# A helical minibinder against a DUF4845 domain

A tryptophan stood out from one of the target's helices, with a hydrophobic stretch to one side and a run of charged residues to the other. This was the site on a DUF4845 domain-containing protein from Gemmatimonadota, and across it lay an 87-residue minibinder made of two helices. Every structure and binding effect described here was computed, and nothing was measured.

The target sequence: MVTHRGTRWRNRRGMTRIGCLFGLLLFVTGVYYGVNIGSVYMRYWRLVDEMRGQAKVAPGIDDDAIRRRLLHKIEDLGLPEEARKLSINRTYRPREIRINTTYRDTLVLPFFKYIITFNPEAKQPL

The starting binder: LFVILHTIITTIRIIRRMMEETERLQDEYVAEVRRIYEEEGDKEERREEIEKILDELDEEKEKVYAEAVEAIPINLLAGLEAMLALL

A model of the two together, with the target as the first chain:
């Protein structure tokens, strides 16, 4: 039972409706921001994962095959053309392969545009 | 408040499971590729077999990704329903 003491505080009609709407708005906004931010980082992770996979099998395939498969993945992910500039280096001191690139992805939010520079890299001993 | 935290934690867990399963699949297929690579002989046939294995790996990774992509909206909807029930 609601008492009359402190009516405007106990009569939560306005605060409850405002709090309800505000909470829902925050949840929806948080989801929207999370999806956009998550999408940018998910594309980054998928590219890094593919690069790691290619690096792990590098002894069995040549650099042209690695580049071909990575370029295909870059196109599938919809990454900027900058990402197509792959650096594939095999070294002998130490014996390893390093695959890297750099690209900029734009984080588009309702009130902000932010450019994030990614430097995906995979390094694996041969 | 707890609903929001629960939704966030659960979503992160889905993503981590996806990442872990993808990495496990990759390690399994890498072992098979390395075994084939260490065999000598008909290089063209082995190269073709390796490409086939890598294609299978790509397909399996896409399945893992798709499962996660399907699970996240369901989790977010559950969070939304919980928010509405509290309101």
């Amino acid at each position: 039972m609601v008492t009359h003491r402190g009516t405007r505080w106990r009569n939560r009609r306005g605060m409850t409706r405002i709090g309800c709407l505000f909470g829902l708005l925050l949840f929806v906004t948080g989801v929207y921001y999370g999806v956009n931010i998550g999408s940018v980082y998910m594309r980054y992770w998928r590219l890094v994962d593919e690069m790691r996979g290619q690096a792990k099998v590098a002894p069995g395939i040549d650099d042209d095959a690695i580049r071909r498969r990575l370029l295909h993945k870059i196109e599938d992910l919809g990454l900027p053309e900058e990402a197509r500039k792959l650096s594939i280096n095999r070294t002998y001191r130490p014996r390893e392969i390093r695959i890297n690139t750099t690209y900029r992805d734009t984080l588009v939010l309702p009130f902000f545009k932010y450019i994030i520079t990614f430097n995906p890299e995979a390094k694996q001993p041969l | 408040l707890f609903v929001i935290l629960h939704t966030i934690i659960t979503t992160i867990r889905i993503i981590r499971r996806m990442m872990e399963e993808t990495e496990r699949l990759q390690d399994e297929y890498v072992a098979e590729v390395r075994r084939i690579y260490e065999e000598e002989g008909d290089k063209e046939e082995r190269r073709e077999e390796i490409e086939k294995i890598l294609d299978e790996l790509d397909e399996e990774k896409e399945k893992v990704y798709a499962e996660a992509v399907e699970a996240i909206p369901i989790n977010l909807l559950a969070g939304l329903e919980a928010m509405l029930a509290l309101l």

That tryptophan was target W45, and the binder's first helix covered it with M18, M19 and T22 before running past target K56 and V57. The second helix set L54 against target V57, I61 and R69, formed salt bridges nearby, and ended alongside target F27 and C20. A script chose the substitutions, all in the binder. Each variant was compared with the baseline, the best design up to that point.

## Around target V57 and G60

The first variant, M19I/I50Y, came out behind in the prediction. Binder I19 still lay against target W45, as the methionine had. In the second helix, Y50 kept the contact with target G60 and reached I61, which binder L54 no longer touched. Binder R47 also ended up near the like charge of target R68. The ring may have displaced a useful contact instead of adding one.

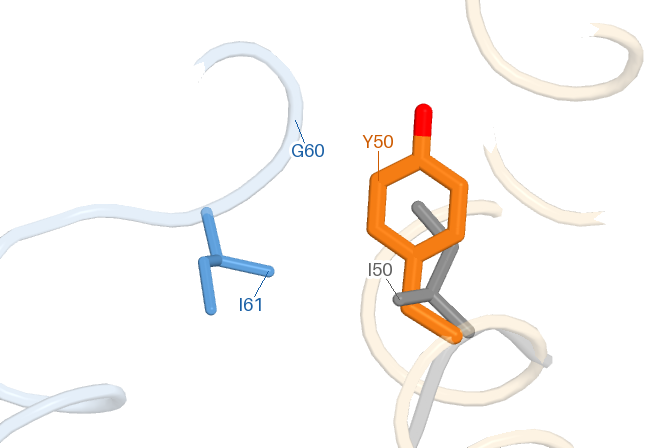
Binder I50Y beside target G60 and I61, with the old side chain in gray, the new one in orange and the target's residues in blue. These views use one predicted model apiece and draw its polar contacts as dashes; the text follows the consensus of the predictions, so the two can differ.

V30A/A71E/G79A finished behind the starting design in the prediction. Binder V30 had touched target K56 and V57, whereas alanine reached only K56. Binder A79 settled against target F27, and E71 found no steady partner. Although binder Q26 and Y65 gained hydrogen bonds to target D49, R34 and Y37 lost theirs to the target backbone, so that end of the first helix may have loosened.

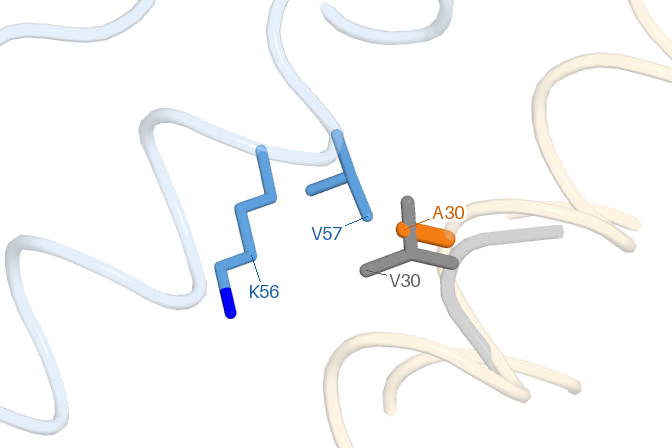
Binder V30A next to target K56 and V57.

With M18F/L54K/D58A, the prediction put the variant far behind. The binder could not be placed reliably, so there were no new contacts to read. In the baseline, its M18 had covered target M42 and W45, L54 had nestled against V57 and I61, and D58 had paired with R69. Putting lysine in a largely hydrophobic spot beside an arginine, while removing an acid, was a plausible source of trouble.

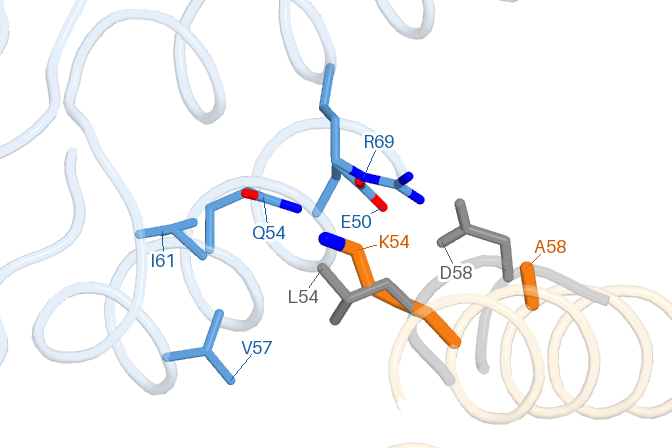
Binder L54K and D58A with target E50, V57, I61 and R69.

## Target F27 and the charged face

I4P/G79A came out ahead in the prediction. Binder I4 had only grazed target F27, and the proline made no steady contact. Near the end of the second helix, alanine gave position 79 a methyl group that rested on the F27 ring, which glycine had scarcely reached. Alanine also favors a helix more than glycine does. Still, G79A had already appeared in a losing variant and was never tested alone, so the credit belonged to the pair. Both were carried into the new baseline.

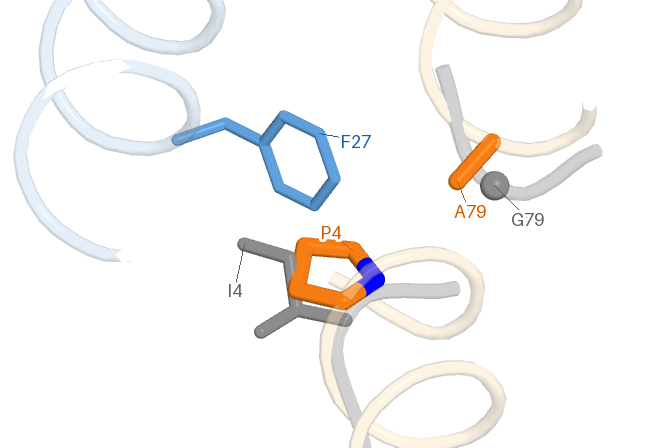
Binder G79A and I4P near target F27.

Q26N/E51L came out about level with that baseline in the prediction and was not kept. Binder position 26 traded its contact with target G53 for a hydrogen bond to D49. Leucine at 51 gave up the salt bridges to target R68 and R69 and only brushed the surface, while binder I50 picked up target I61. Either those bridges mattered little or the gains offset them.

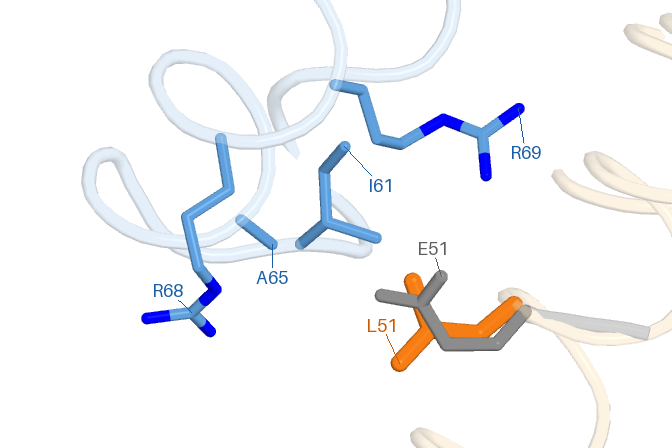
Binder E51L among target I61, A65, R68 and R69.

The prediction placed K61R/L86F far behind. Binder R61 preserved the lysine's salt bridges to target D49 and E50 and also leaned on E50. Binder L86 had been at the fringe of target C20, and phenylalanine held no steady contact. Elsewhere, binder Q26 shifted from target G53 to D49, and Y65 from M42 to W45. These modest changes did not explain so large a drop.

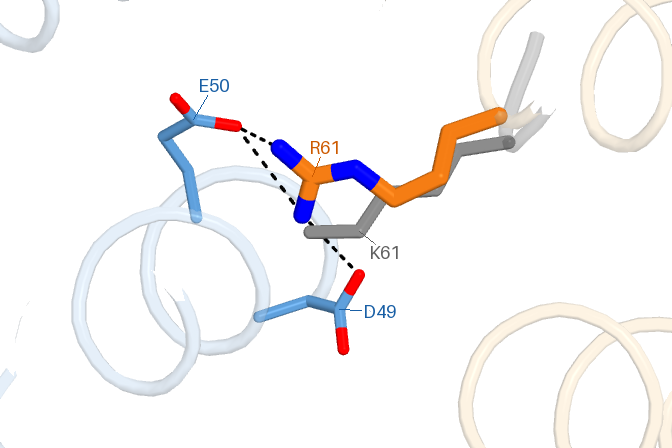
Binder K61R facing target D49 and E50.

## From target K56 back to W45

V33L/Y37W/L86F fell behind in the prediction. Binder L33 stayed on target V57, and W37 spread over V57 as well as the tyrosine's old partners, P59 and G60. F86 again had no steady partner. Binder V30, however, lost target K56 and V57, and R34 lost its hydrogen bond to the K56 backbone. The bulkier side chains may have propped this part of the first helix away from the target.

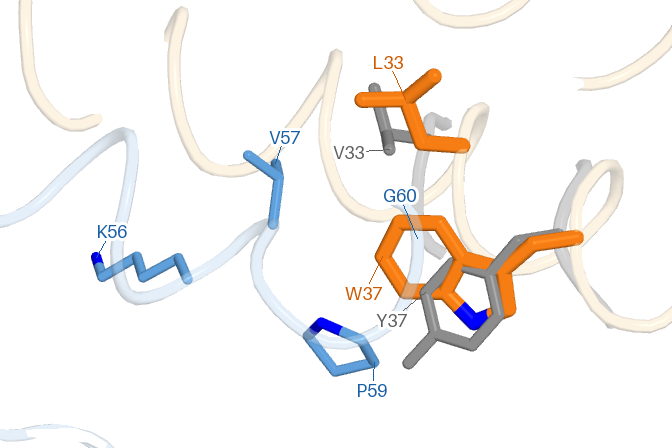
Binder Y37W and V33L with target K56, V57, P59 and G60.

V30E/A79S also came out behind in the prediction. Both new side chains kept the old contacts, binder E30 with target K56 and V57, and S79 with F27. But the glutamate formed no salt bridge with K56, and binder D27 lost the one it had. The R34 hydrogen bond and the bridge from binder K61 to target E50 went too. Polar groups were probably a poor match for the valine and phenylalanine they faced.

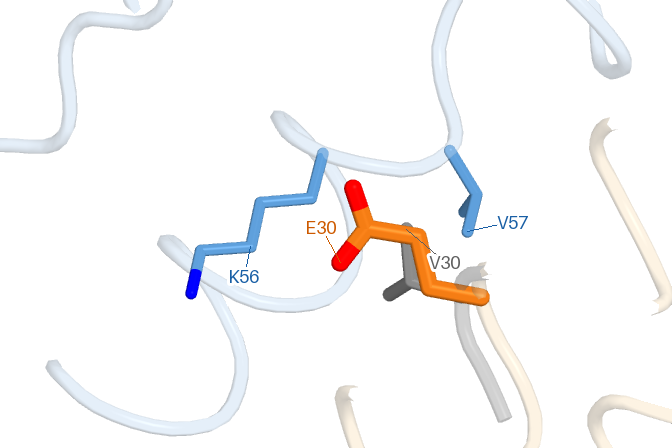
Binder V30E beside target K56 and V57.

For D58P/Y65I/L76F, the predicted result was again behind the baseline. Binder I65 lay on target W45, where the tyrosine had touched M42 and R46, and F76 kept the leucine's contact with target V31. Proline at 58 removed an unfavorable approach to target E50, but also the salt bridge to R69. Because proline cannot donate a backbone hydrogen bond, it may have distorted the second helix, which would fit the contacts lost by binder I50, L54 and K61.

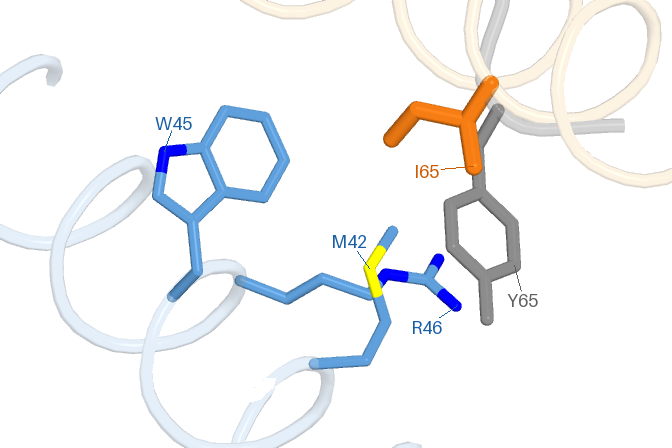
Binder Y65I against target M42, W45 and R46.

## Target R69 and the outer edges

E51I/L54V/K61G landed far behind in the prediction, and its position on the target was too uncertain to interpret. The substitutions removed the binder charges that had paired with target R68 and R69 on one side and D49 and E50 on the other, and shortened the leucine between them. Valine and glycine are also poorer helix formers than the residues they replaced. Since E51 had been replaced before without a net cost, suspicion leaned toward positions 54 and 61.

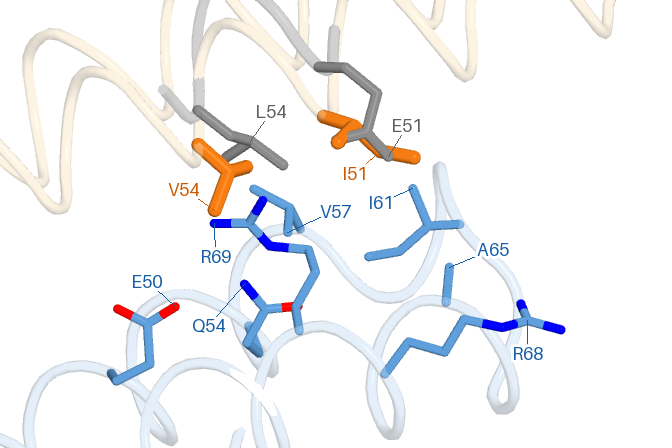
Binder L54V and E51I with target V57, I61, R68 and R69.

T22I/L87A ended roughly even in the prediction, leaving the baseline unchanged. Binder I22 touched target W45 as threonine had, although M18 lost its hold on that ring. At the binder's C-terminus, alanine gave up the contact with target C20 but kept the backbone hydrogen bond to R17, which does not require a long side chain.

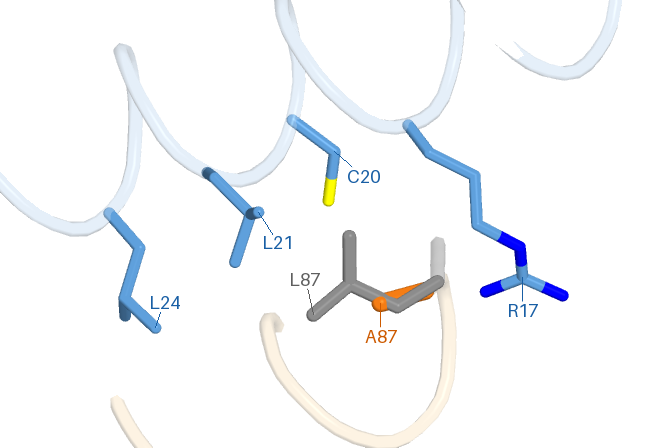
Binder L87A near target R17, C20, L21 and L24.

Y37H/L80F/L87Q came out behind in the prediction. Binder H37 stayed over target P59 and G60 and added a hydrogen bond to the P59 backbone. F80 pressed against target L24 and F27, which leucine had only skimmed. Against those gains, binder Q87 kept target C20 but lost the bond to R17, Q26 left G53, and Y65 moved from M42 to W45 and D49. The contacts offered no clear culprit.

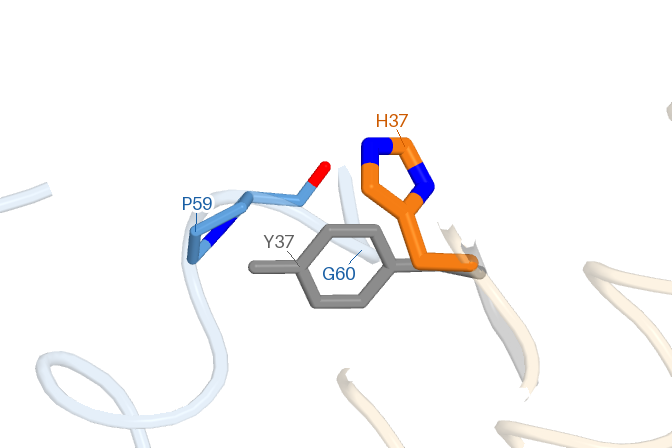
Binder Y37H over target P59 and G60.

L54W/D58K/L76Y trailed far behind in the prediction. Binder W54 touched target Q54 and R69 but lost the leucine's contacts with V57 and I61. Reversing the charge at 58 broke the bridge to R69 and left the lysine just within reach of target H72. Binder D55 lost its R69 bridge too, while Y76 remained on target V31. An oversized ring and a positive charge beside the arginine probably both hurt.

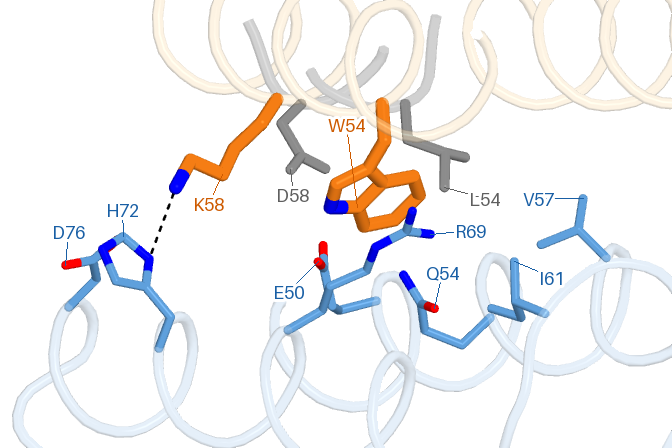
Binder L54W and D58K with target Q54, V57, I61, R69 and H72.

The prediction left L54F/D55E behind the baseline. Binder F54 retained target V57 and R69 and reached Q54, but lost I61. Glutamate at 55 kept the negative charge yet made no steady contact, and binder D58 also lost its bridge to R69. As with tryptophan, binder I50 came off target G60, suggesting that a ring at 54 disturbed the fit of its neighbors.

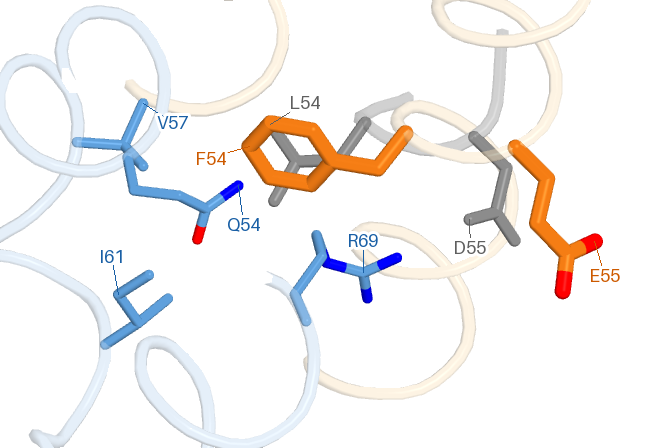
Binder L54F and D55E with target Q54, V57, I61 and R69.

## Around target W45 and D49

V30A/Y65I/L86Q came out ahead in the prediction. Binder I65 lay against target W45 and R46, exchanging the tyrosine's M42 contact for the tryptophan's broad hydrophobic face. A30 touched only target K56, and Q86 stayed marginal at C20. Binder Q26 gained hydrogen bonds to the side chain and backbone of target D49, the backbone bond to R69 passed from binder L54 to E51, and R34 lost its bond to K56. V30A and Y65I had each appeared in a losing variant, so no single substitution could take the credit. All three entered the baseline.

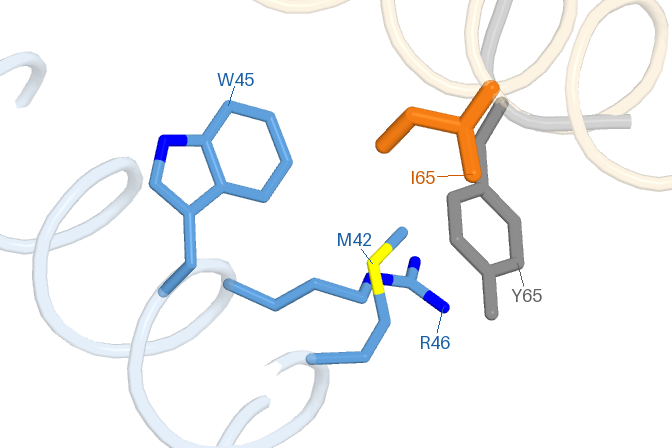
Binder Y65I beside target M42, W45 and R46.

Q26R/D58P/L87A came out far behind that baseline in the prediction. Binder R26 replaced the glutamine's hydrogen bonds to target D49 with a salt bridge and spread over R52, G53 and K56, but its charge sat close to that of R52. P58 again lost the bridge to target R69, and binder E51 lost its backbone bond there. A87 kept target C20 but not L21 or R17. Charge repulsion and a strained helix were both plausible causes.

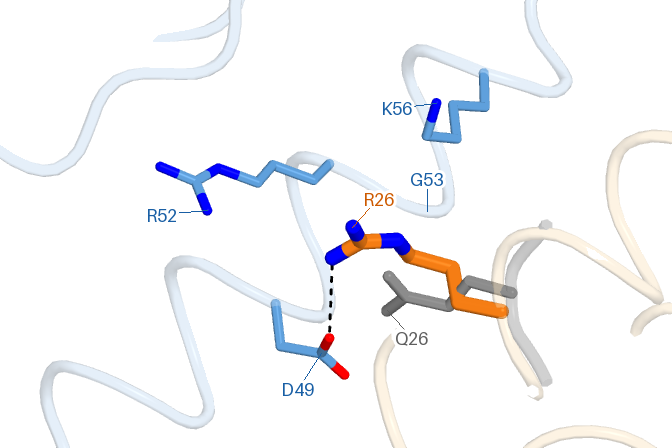
Binder Q26R among target D49, R52, G53 and K56.

## What the target wants from a binder

The best design carried I4P/V30A/Y65I/G79A/L86Q. It came out far ahead of the start in the prediction, with a confidently modelled interface.

Its sequence: LFVPLHTIITTIRIIRRMMEETERLQDEYAAEVRRIYEEEGDKEERREEIEKILDELDEEKEKVIAEAVEAIPINLLAALEAMLAQL

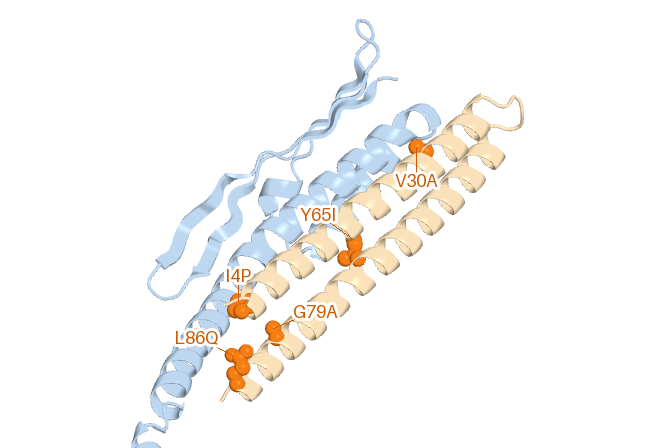
The whole final complex, with the target in pale blue, the binder in pale orange and the side chains that differ from the start as orange spheres.

Because substitutions always came in groups, preferences at single positions remained inferences. At the center, the predictions favored leucine at binder 54, against target V57, I61 and R69, with aspartates at 55 and 58 bridging to R69. Every variant that changed 54 or 58 came out behind, whereas binder E51 appeared more replaceable. Binder K61 supplied a positive charge for target D49 and E50, E62 a negative one for R46 and K73, and Q26 neutral hydrogen bonds to D49.

On the hydrophobic surfaces, the predictions favored moderate size: binder M18, M19, T22 and I65 around target W45, A79 and M83 against F27, and L76 on V31. Toward the target's loop, binder A30, V33, Y37 and I50 covered target K56, V57, P59 and G60.

The predictions argued against rings or lysine at binder 54, proline or a positive charge at 58, and added bulk around 33, 37 and 50. Variants with glutamate at 30, arginine at 26 or phenylalanine at 86 also came out behind. Overall, they favored unbroken helices along the contact face, a snug hydrophobic fit, and short acidic side chains around target R69.